Substitutions in a nanobody against a Bacillus four helix bundle protein

The target is a four helix bundle protein from the Bacillus cereus group: MIDVKDPVFISYCESLIDKTYKILPLYEEKNVGLASNIESLVIEVFGLHRVIDKLRLSAEYVTLVSTLKALEIYIKEDVISHREIKREVFKCIGLIKKIREVAMQSGE

The starting nanobody, numbered sequentially rather than by an antibody scheme: DVQLQASGGGSVQAGGSLRLSCVASQNILFLWVGGWYRQVPGSQRERVALIVPDRIKYAGSVEGRFTISRDNAKNSIYLQMNNLKPEDSAVYYCRAWDIRSYWGQGTQVTVSS

A model of the two together, with the target as the first chain:
Amino acid sequence: MIDVKDPVFISYCESLIDKTYKILPLYEEKNVGLASNIESLVIEVFGLHRVIDKLRLSAEYVTLVSTLKALEIYIKEDVISHREIKREVFKCIGLIKKIREVAMQSGE
Amino acid sequence: DVQLQASGGGSVQAGGSLRLSCVASQNILFLWVGGWYRQVPGSQRERVALIVPDRIKYAGSVEGRFTISRDNAKNSIYLQMNNLKPEDSAVYYCRAWDIRSYWGQGTQVTVSS
């Protein structure tokens, strides 16, 4: 079980922010792999609760996973506009930053 | 394994109302992603409504008339259907997600002129 105050977890949050941000260029170029990319990200982020103790208790984490899953569904069903996907992607980035910020404070 | 039980269908005259219910056998509302779909024979299922923690989306044909909601304590998702029209007649299916997707059995809604 990984501790949330581990520098590896904090660095991992940066990787998640990067992966989440990259959804936007894939959407803009109409990349056919976008839905699979989001699906893989959902699986990755959802799986974190199995290796990071008490993560499922975080409202930010739950909201993050749910928002990413909703994006996967919206893309697969072609029901999201450019404005909407941009808003949801930046919401996810904010949630990851909040999770990282809480982890850094707990690490003191 | 998760099972969804849909109920509340029936026959009603145009302009009437029905309330559909969908109960999950396990707590899959961790992600709080659910929806209602409908199908007319010979057609693909079409999305009617989706619900996530902070957002609801409706098909344009039902917006303003249908309301999706959830009750986390009862593991349930609902669809309130008002001002029903004959074109709303279909088998209605609830759907929920965690990593996987789960479907309820259908419930028939029939709207007569």

All structures and effects on binding here are computed, reflecting how a structure prediction model judges the interface, and none is measured.

D98S is predicted to be harmless. This CDR3 position only grazes the target's K69 as either aspartate or serine, so its charge seems to contribute little. The starting design stays as the incumbent, the best so far.

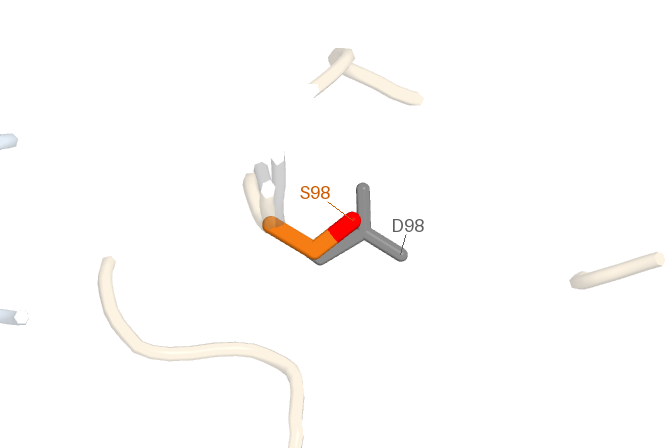
D98S, with no target residue near enough to draw; close-ups show old side chains in gray, new ones in orange and target residues in blue. Only one of the repeated predictions is pictured each time, with dashes for its possible hydrogen bonds; the discussion ignores those that don't recur across predictions.

P53Y gives a much poorer predicted binder. The CDR2 proline rests against the target's S66, and with tyrosine the model cannot place the nanobody reliably. Added bulk or the loss of proline's backbone constraint could be responsible.

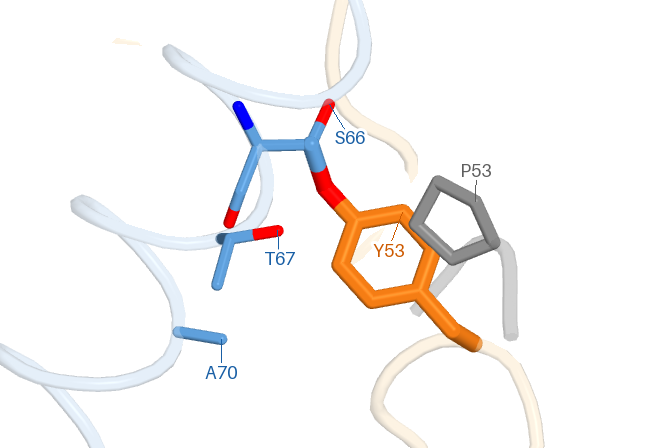
P53Y beside target S66, T67 and A70.

L31Q/V52Y/D98E is far less likely to bind, by the model, and yields no dependable complex. The original residues contribute little directly: L31 in CDR1 has no lasting contact, while V52 in CDR2 and D98 just brush the target's A70 and K69, respectively. No single substitution can be blamed.

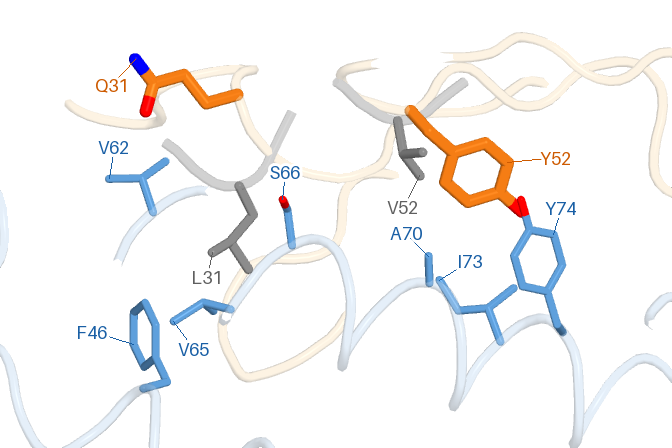
V52Y and L31Q, with target residues including F46, S66, A70 and Y74.

V52L is expected to hurt badly. The valine's light touch on the target's A70 gives way to an uncertain binding mode. So faint a contact does not explain so large an effect from one extra carbon.

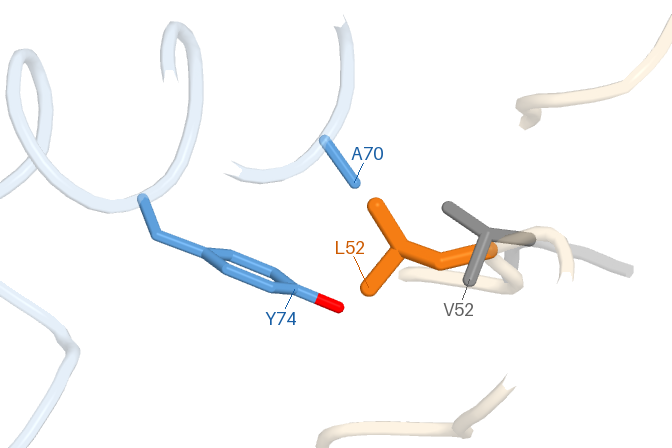
V52L laid onto the earlier design's pose, near target A70 and Y74.

L31F leaves predicted binding about level. Neither side chain engages the target consistently. The neighboring binder residues gain contacts, including a backbone hydrogen bond between W32 and the target's S66, but the incumbent stays.

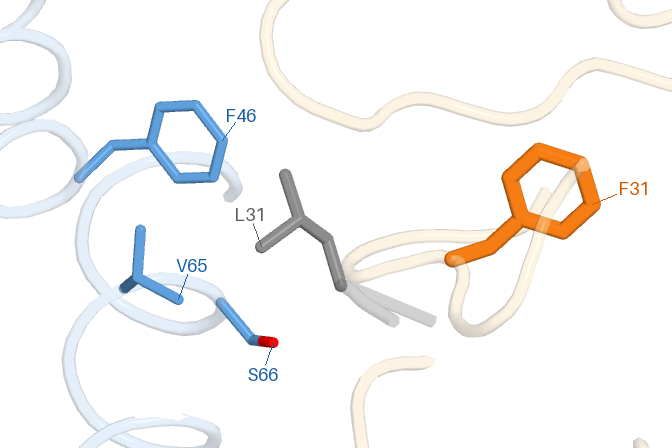
L31F near target F46, V65 and S66.

F30W/L31N/L50R is predicted to be very harmful, leaving the nanobody without a settled position. In the incumbent, F30 in CDR1 lies against the target's F46, R56 and Y61, and L50 in CDR2 against Y74. Enlarging one hydrophobic contact or putting a charge into the other might be costly, but the effects cannot be separated.

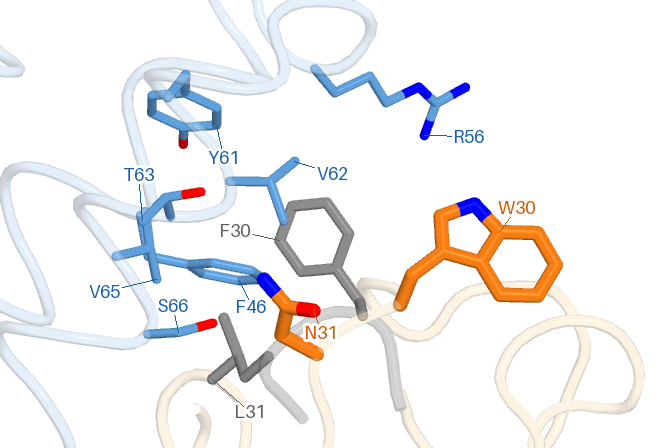
F30W and L31N, with target residues including F46, R56, Y61 and V62.

F30E/W97P/I99L is a far poorer predicted binder, with no credible docking. Besides swapping the F30 ring for a charge, it alters CDR3, where W97 covers the target's K69 and I73, and I99 meets F46 and makes a backbone hydrogen bond with K69. Losing both aromatic side chains is a plausible cause.

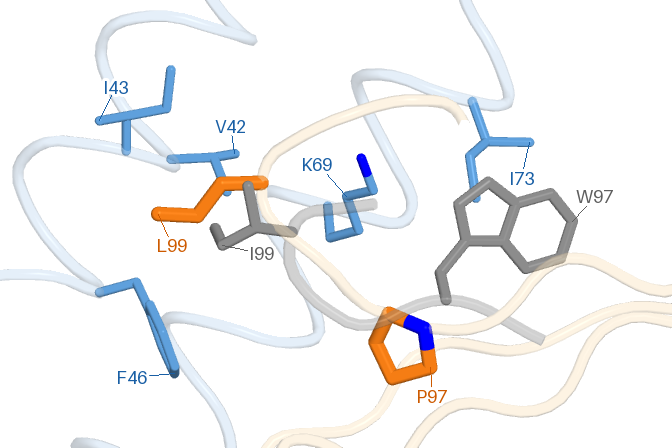
I99L and W97P with target V42, I43, F46, K69 and I73.

P53A is expected to hurt. Alanine does not maintain proline's contact with the target's S66. Elsewhere, the binder's F30 leaves the target's R56, and framework Y37 and CDR3 R95 lose their hydrogen bond and salt bridge to the target's E77. Since both a smaller and a larger residue fare worse, proline may help by shaping the loop.

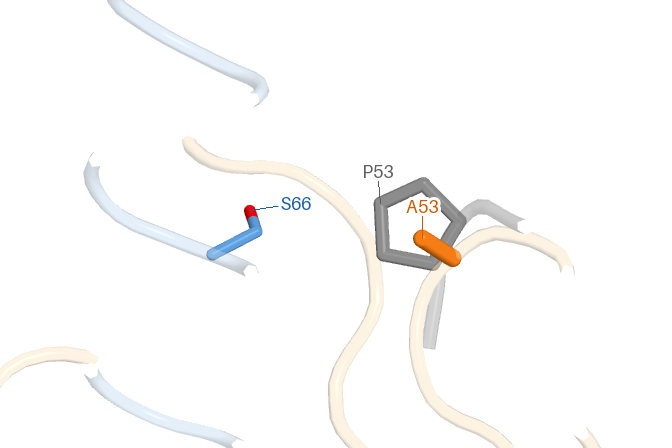
P53A next to target S66.

With V52M, binding is much less likely, by the model. Valine's marginal contact with the target's A70 is again replaced by an unresolved complex. In this background, CDR2 may have trouble accommodating a longer side chain.

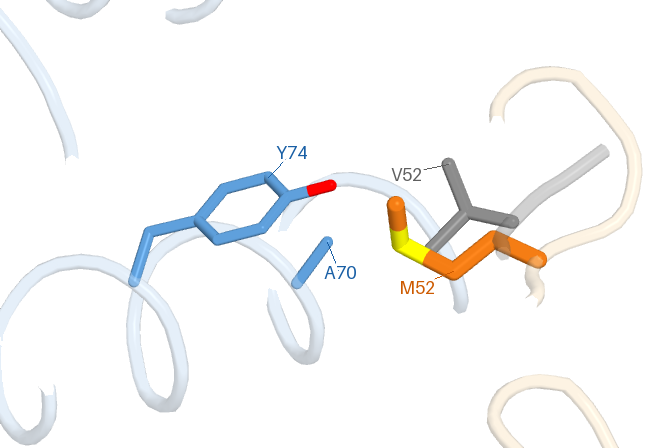
V52M near target A70 and Y74.

F30A/L50Y/P53S is predicted to be strongly harmful, and no trustworthy arrangement emerges. It removes the ring lying against the target's F46, R56 and Y61, enlarges the residue facing Y74 and gives up the proline at S66. Any of these could matter.

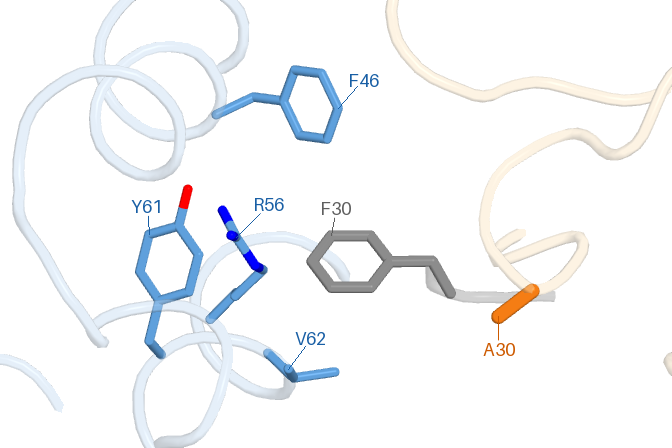
F30A with target F46, R56, Y61 and V62.

I56A is predicted to be helpful and becomes the incumbent. Neither residue at this CDR2 position has a persistent target contact, so the benefit is presumably indirect, perhaps through how the loop sits. The binder's W32 gains a backbone hydrogen bond with the target's S66, and V33 reaches A70 and I73, while F30 loses F46. Some of the same gains accompanied L31F, so they are not a full explanation.

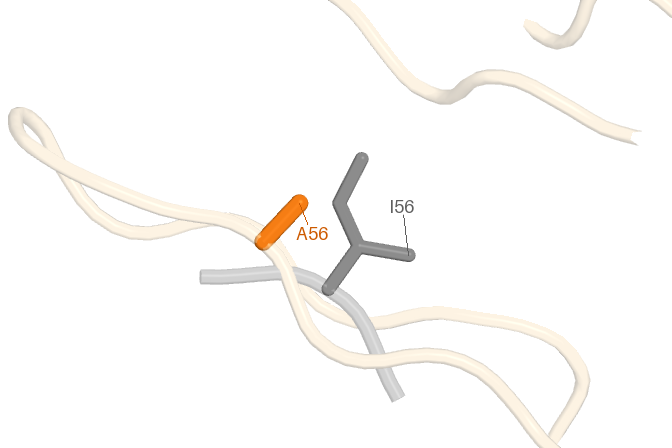
I56A, with no target residue near enough to draw.

I28L/W32L/I99L, added to I56A, makes a better predicted binder and is carried forward. Position 28 in CDR1 stays off the target. L32 keeps tryptophan's contacts with the target's F46, V65 and S66, including the backbone hydrogen bond, but loses K69. L99 retains the target's I43 and the backbone hydrogen bond with K69, and adds F46. The binder's F30 also regains F46 and picks up H49. The leucines may fit this hydrophobic patch more neatly, though the credit belongs to the set.

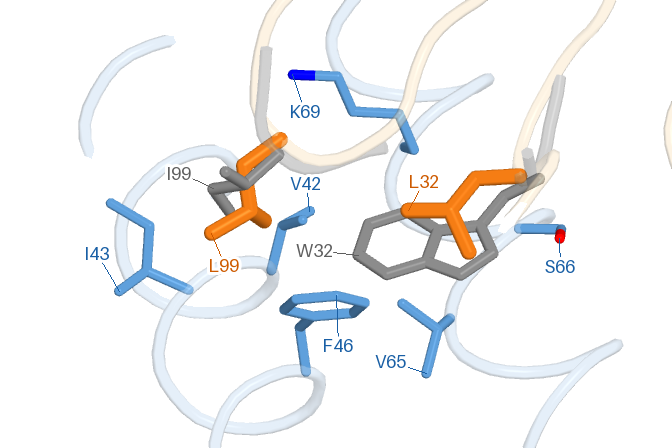
W32L and I99L with target V42, I43, F46, V65, S66 and K69.

L32H/P53M/R55D is less likely to bind than the incumbent, by the model. The more polar H32 loses leucine's contacts with the target's F46 and V65 and its backbone hydrogen bond, and only skims S66. M53 still meets S66. In CDR2, D55 escapes arginine's proximity to the target's like-charged R87 but forfeits the salt bridge with E88, merely grazing Y74. The losses at 32 and 55 are plausible causes, as is removing the proline.

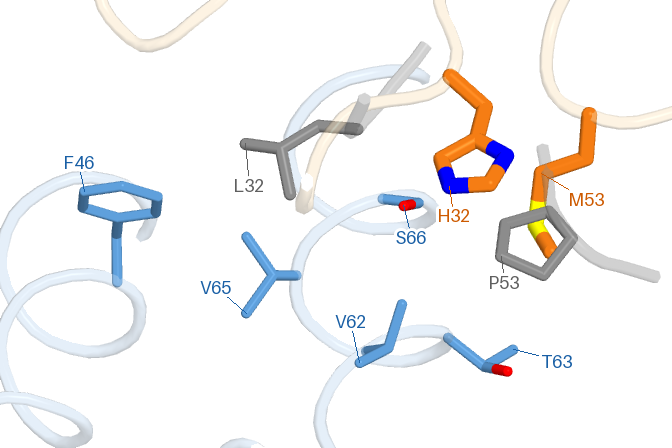
L32H and P53M with target F46, V62, T63, V65 and S66.

V52L, made on the current incumbent, is predicted to be harmless and is not retained. Valine now sits against the target's S66, whereas leucine contacts A70. The same substitution was very damaging in the starting design, so its predicted effect depends on the rest of the binder.

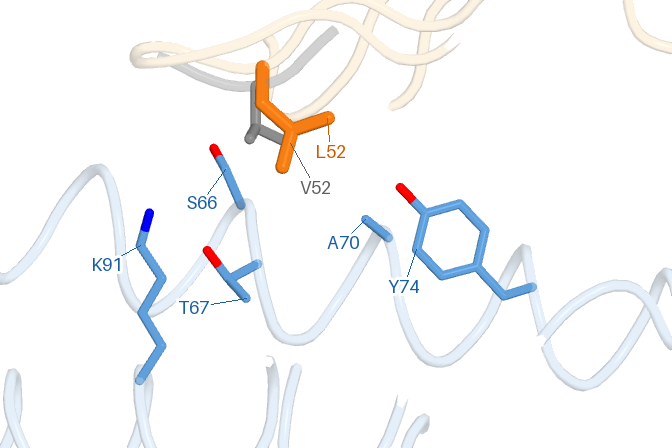
V52L among target S66, T67, A70, Y74 and K91.

L50G/K57S/R95H is expected to hurt severely, and the model finds no convincing complex. L50 and K57 in CDR2 both lean on the target's Y74, while K57 and R95 form salt bridges with E84 and E77, respectively. The design probably strips away packing and charge pairing together.

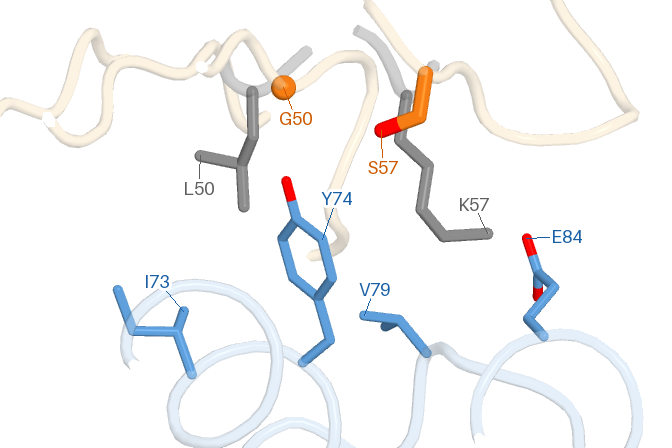
K57S and L50G with target I73, Y74, V79 and E84.

F30Y makes little difference to predicted binding, and the incumbent stands. Tyrosine keeps phenylalanine's contacts with the target's F46 and H49 but drops R56, and the salt bridge from binder R95 to target E77 disappears. The site seems to tolerate the hydroxyl without rewarding it.

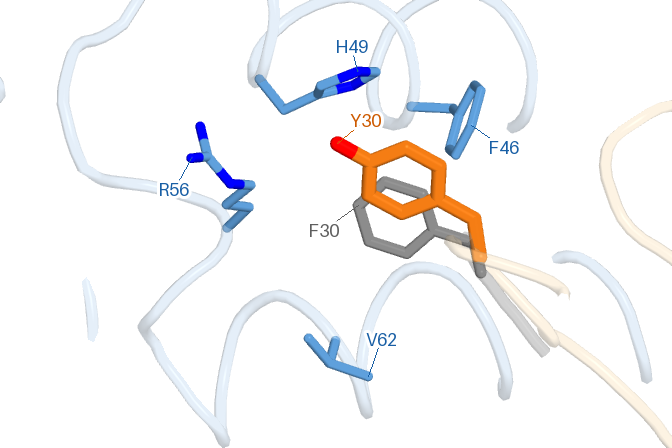
F30Y with target F46, H49, R56 and V62.

L29S is predicted to be helpful and takes over as the incumbent. Both leucine and serine at this CDR1 position make only glancing contact with the target's R56. A small polar residue may suit the edge of the interface, but the contacts do not explain the gain.

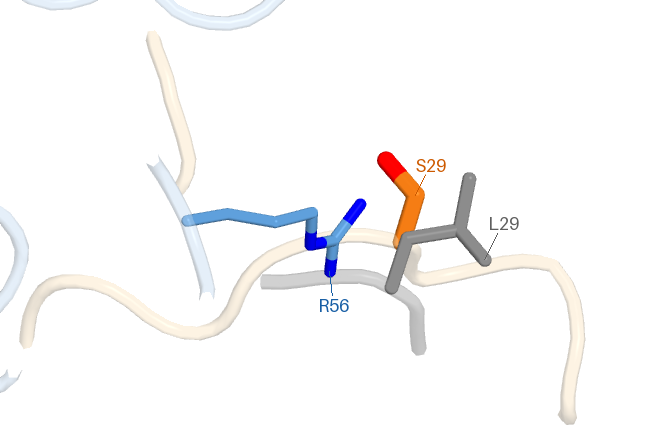
L29S near target R56.

The best design overall is I28L/L29S/W32L/I56A/I99L, a far better predicted binder than the start, with a confidently modelled interface: DVQLQASGGGSVQAGGSLRLSCVASQNLSFLLVGGWYRQVPGSQRERVALIVPDRAKYAGSVEGRFTISRDNAKNSIYLQMNNLKPEDSAVYYCRAWDLRSYWGQGTQVTVSS

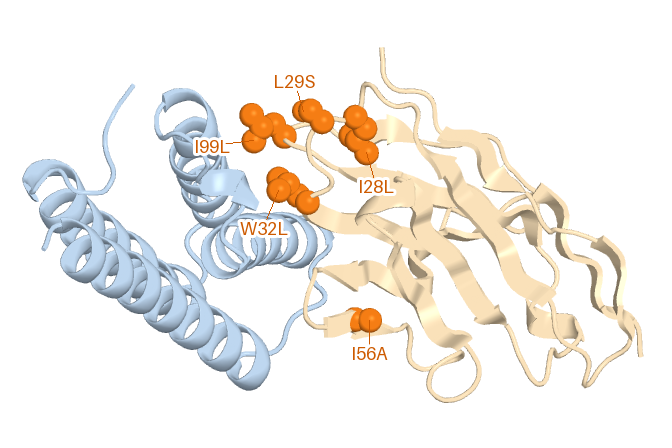
The final complex, with the target in pale blue, the binder in pale orange and side chains that differ from the start as orange spheres.

Against this target, the predictions favor hydrophobic side chains around its F46. The binder's F30 spans the target's F46, H49, R56, Y61 and V62, and tyrosine serves about as well. Leucine suits 32, against the target's F46, V65, S66 and K69, and also 99, against V42, I43 and F46, with backbone hydrogen bonds to S66 and K69, respectively. The binder's V33 and W97 cover the target's K69 and I73, L50 meets Y74, and V52 and P53 sit at S66.

Further along, the modelled interface pairs complementary polar groups. The binder's Y37 and R47 engage the target's E77, K57 pairs with E84, R55 with E88, and D54 with K91. Small residues are favored at binder positions 29 and 56, although neither makes substantial contact.

The predictions argue against replacing P53, and for caution in enlarging V52, where leucine is tolerated in only one of two backgrounds. It also looks safer to avoid stripping hydrophobic side chains from 30, 32, 50 and 97, or positive charges from 55 and 57, though that evidence comes only from combined substitutions.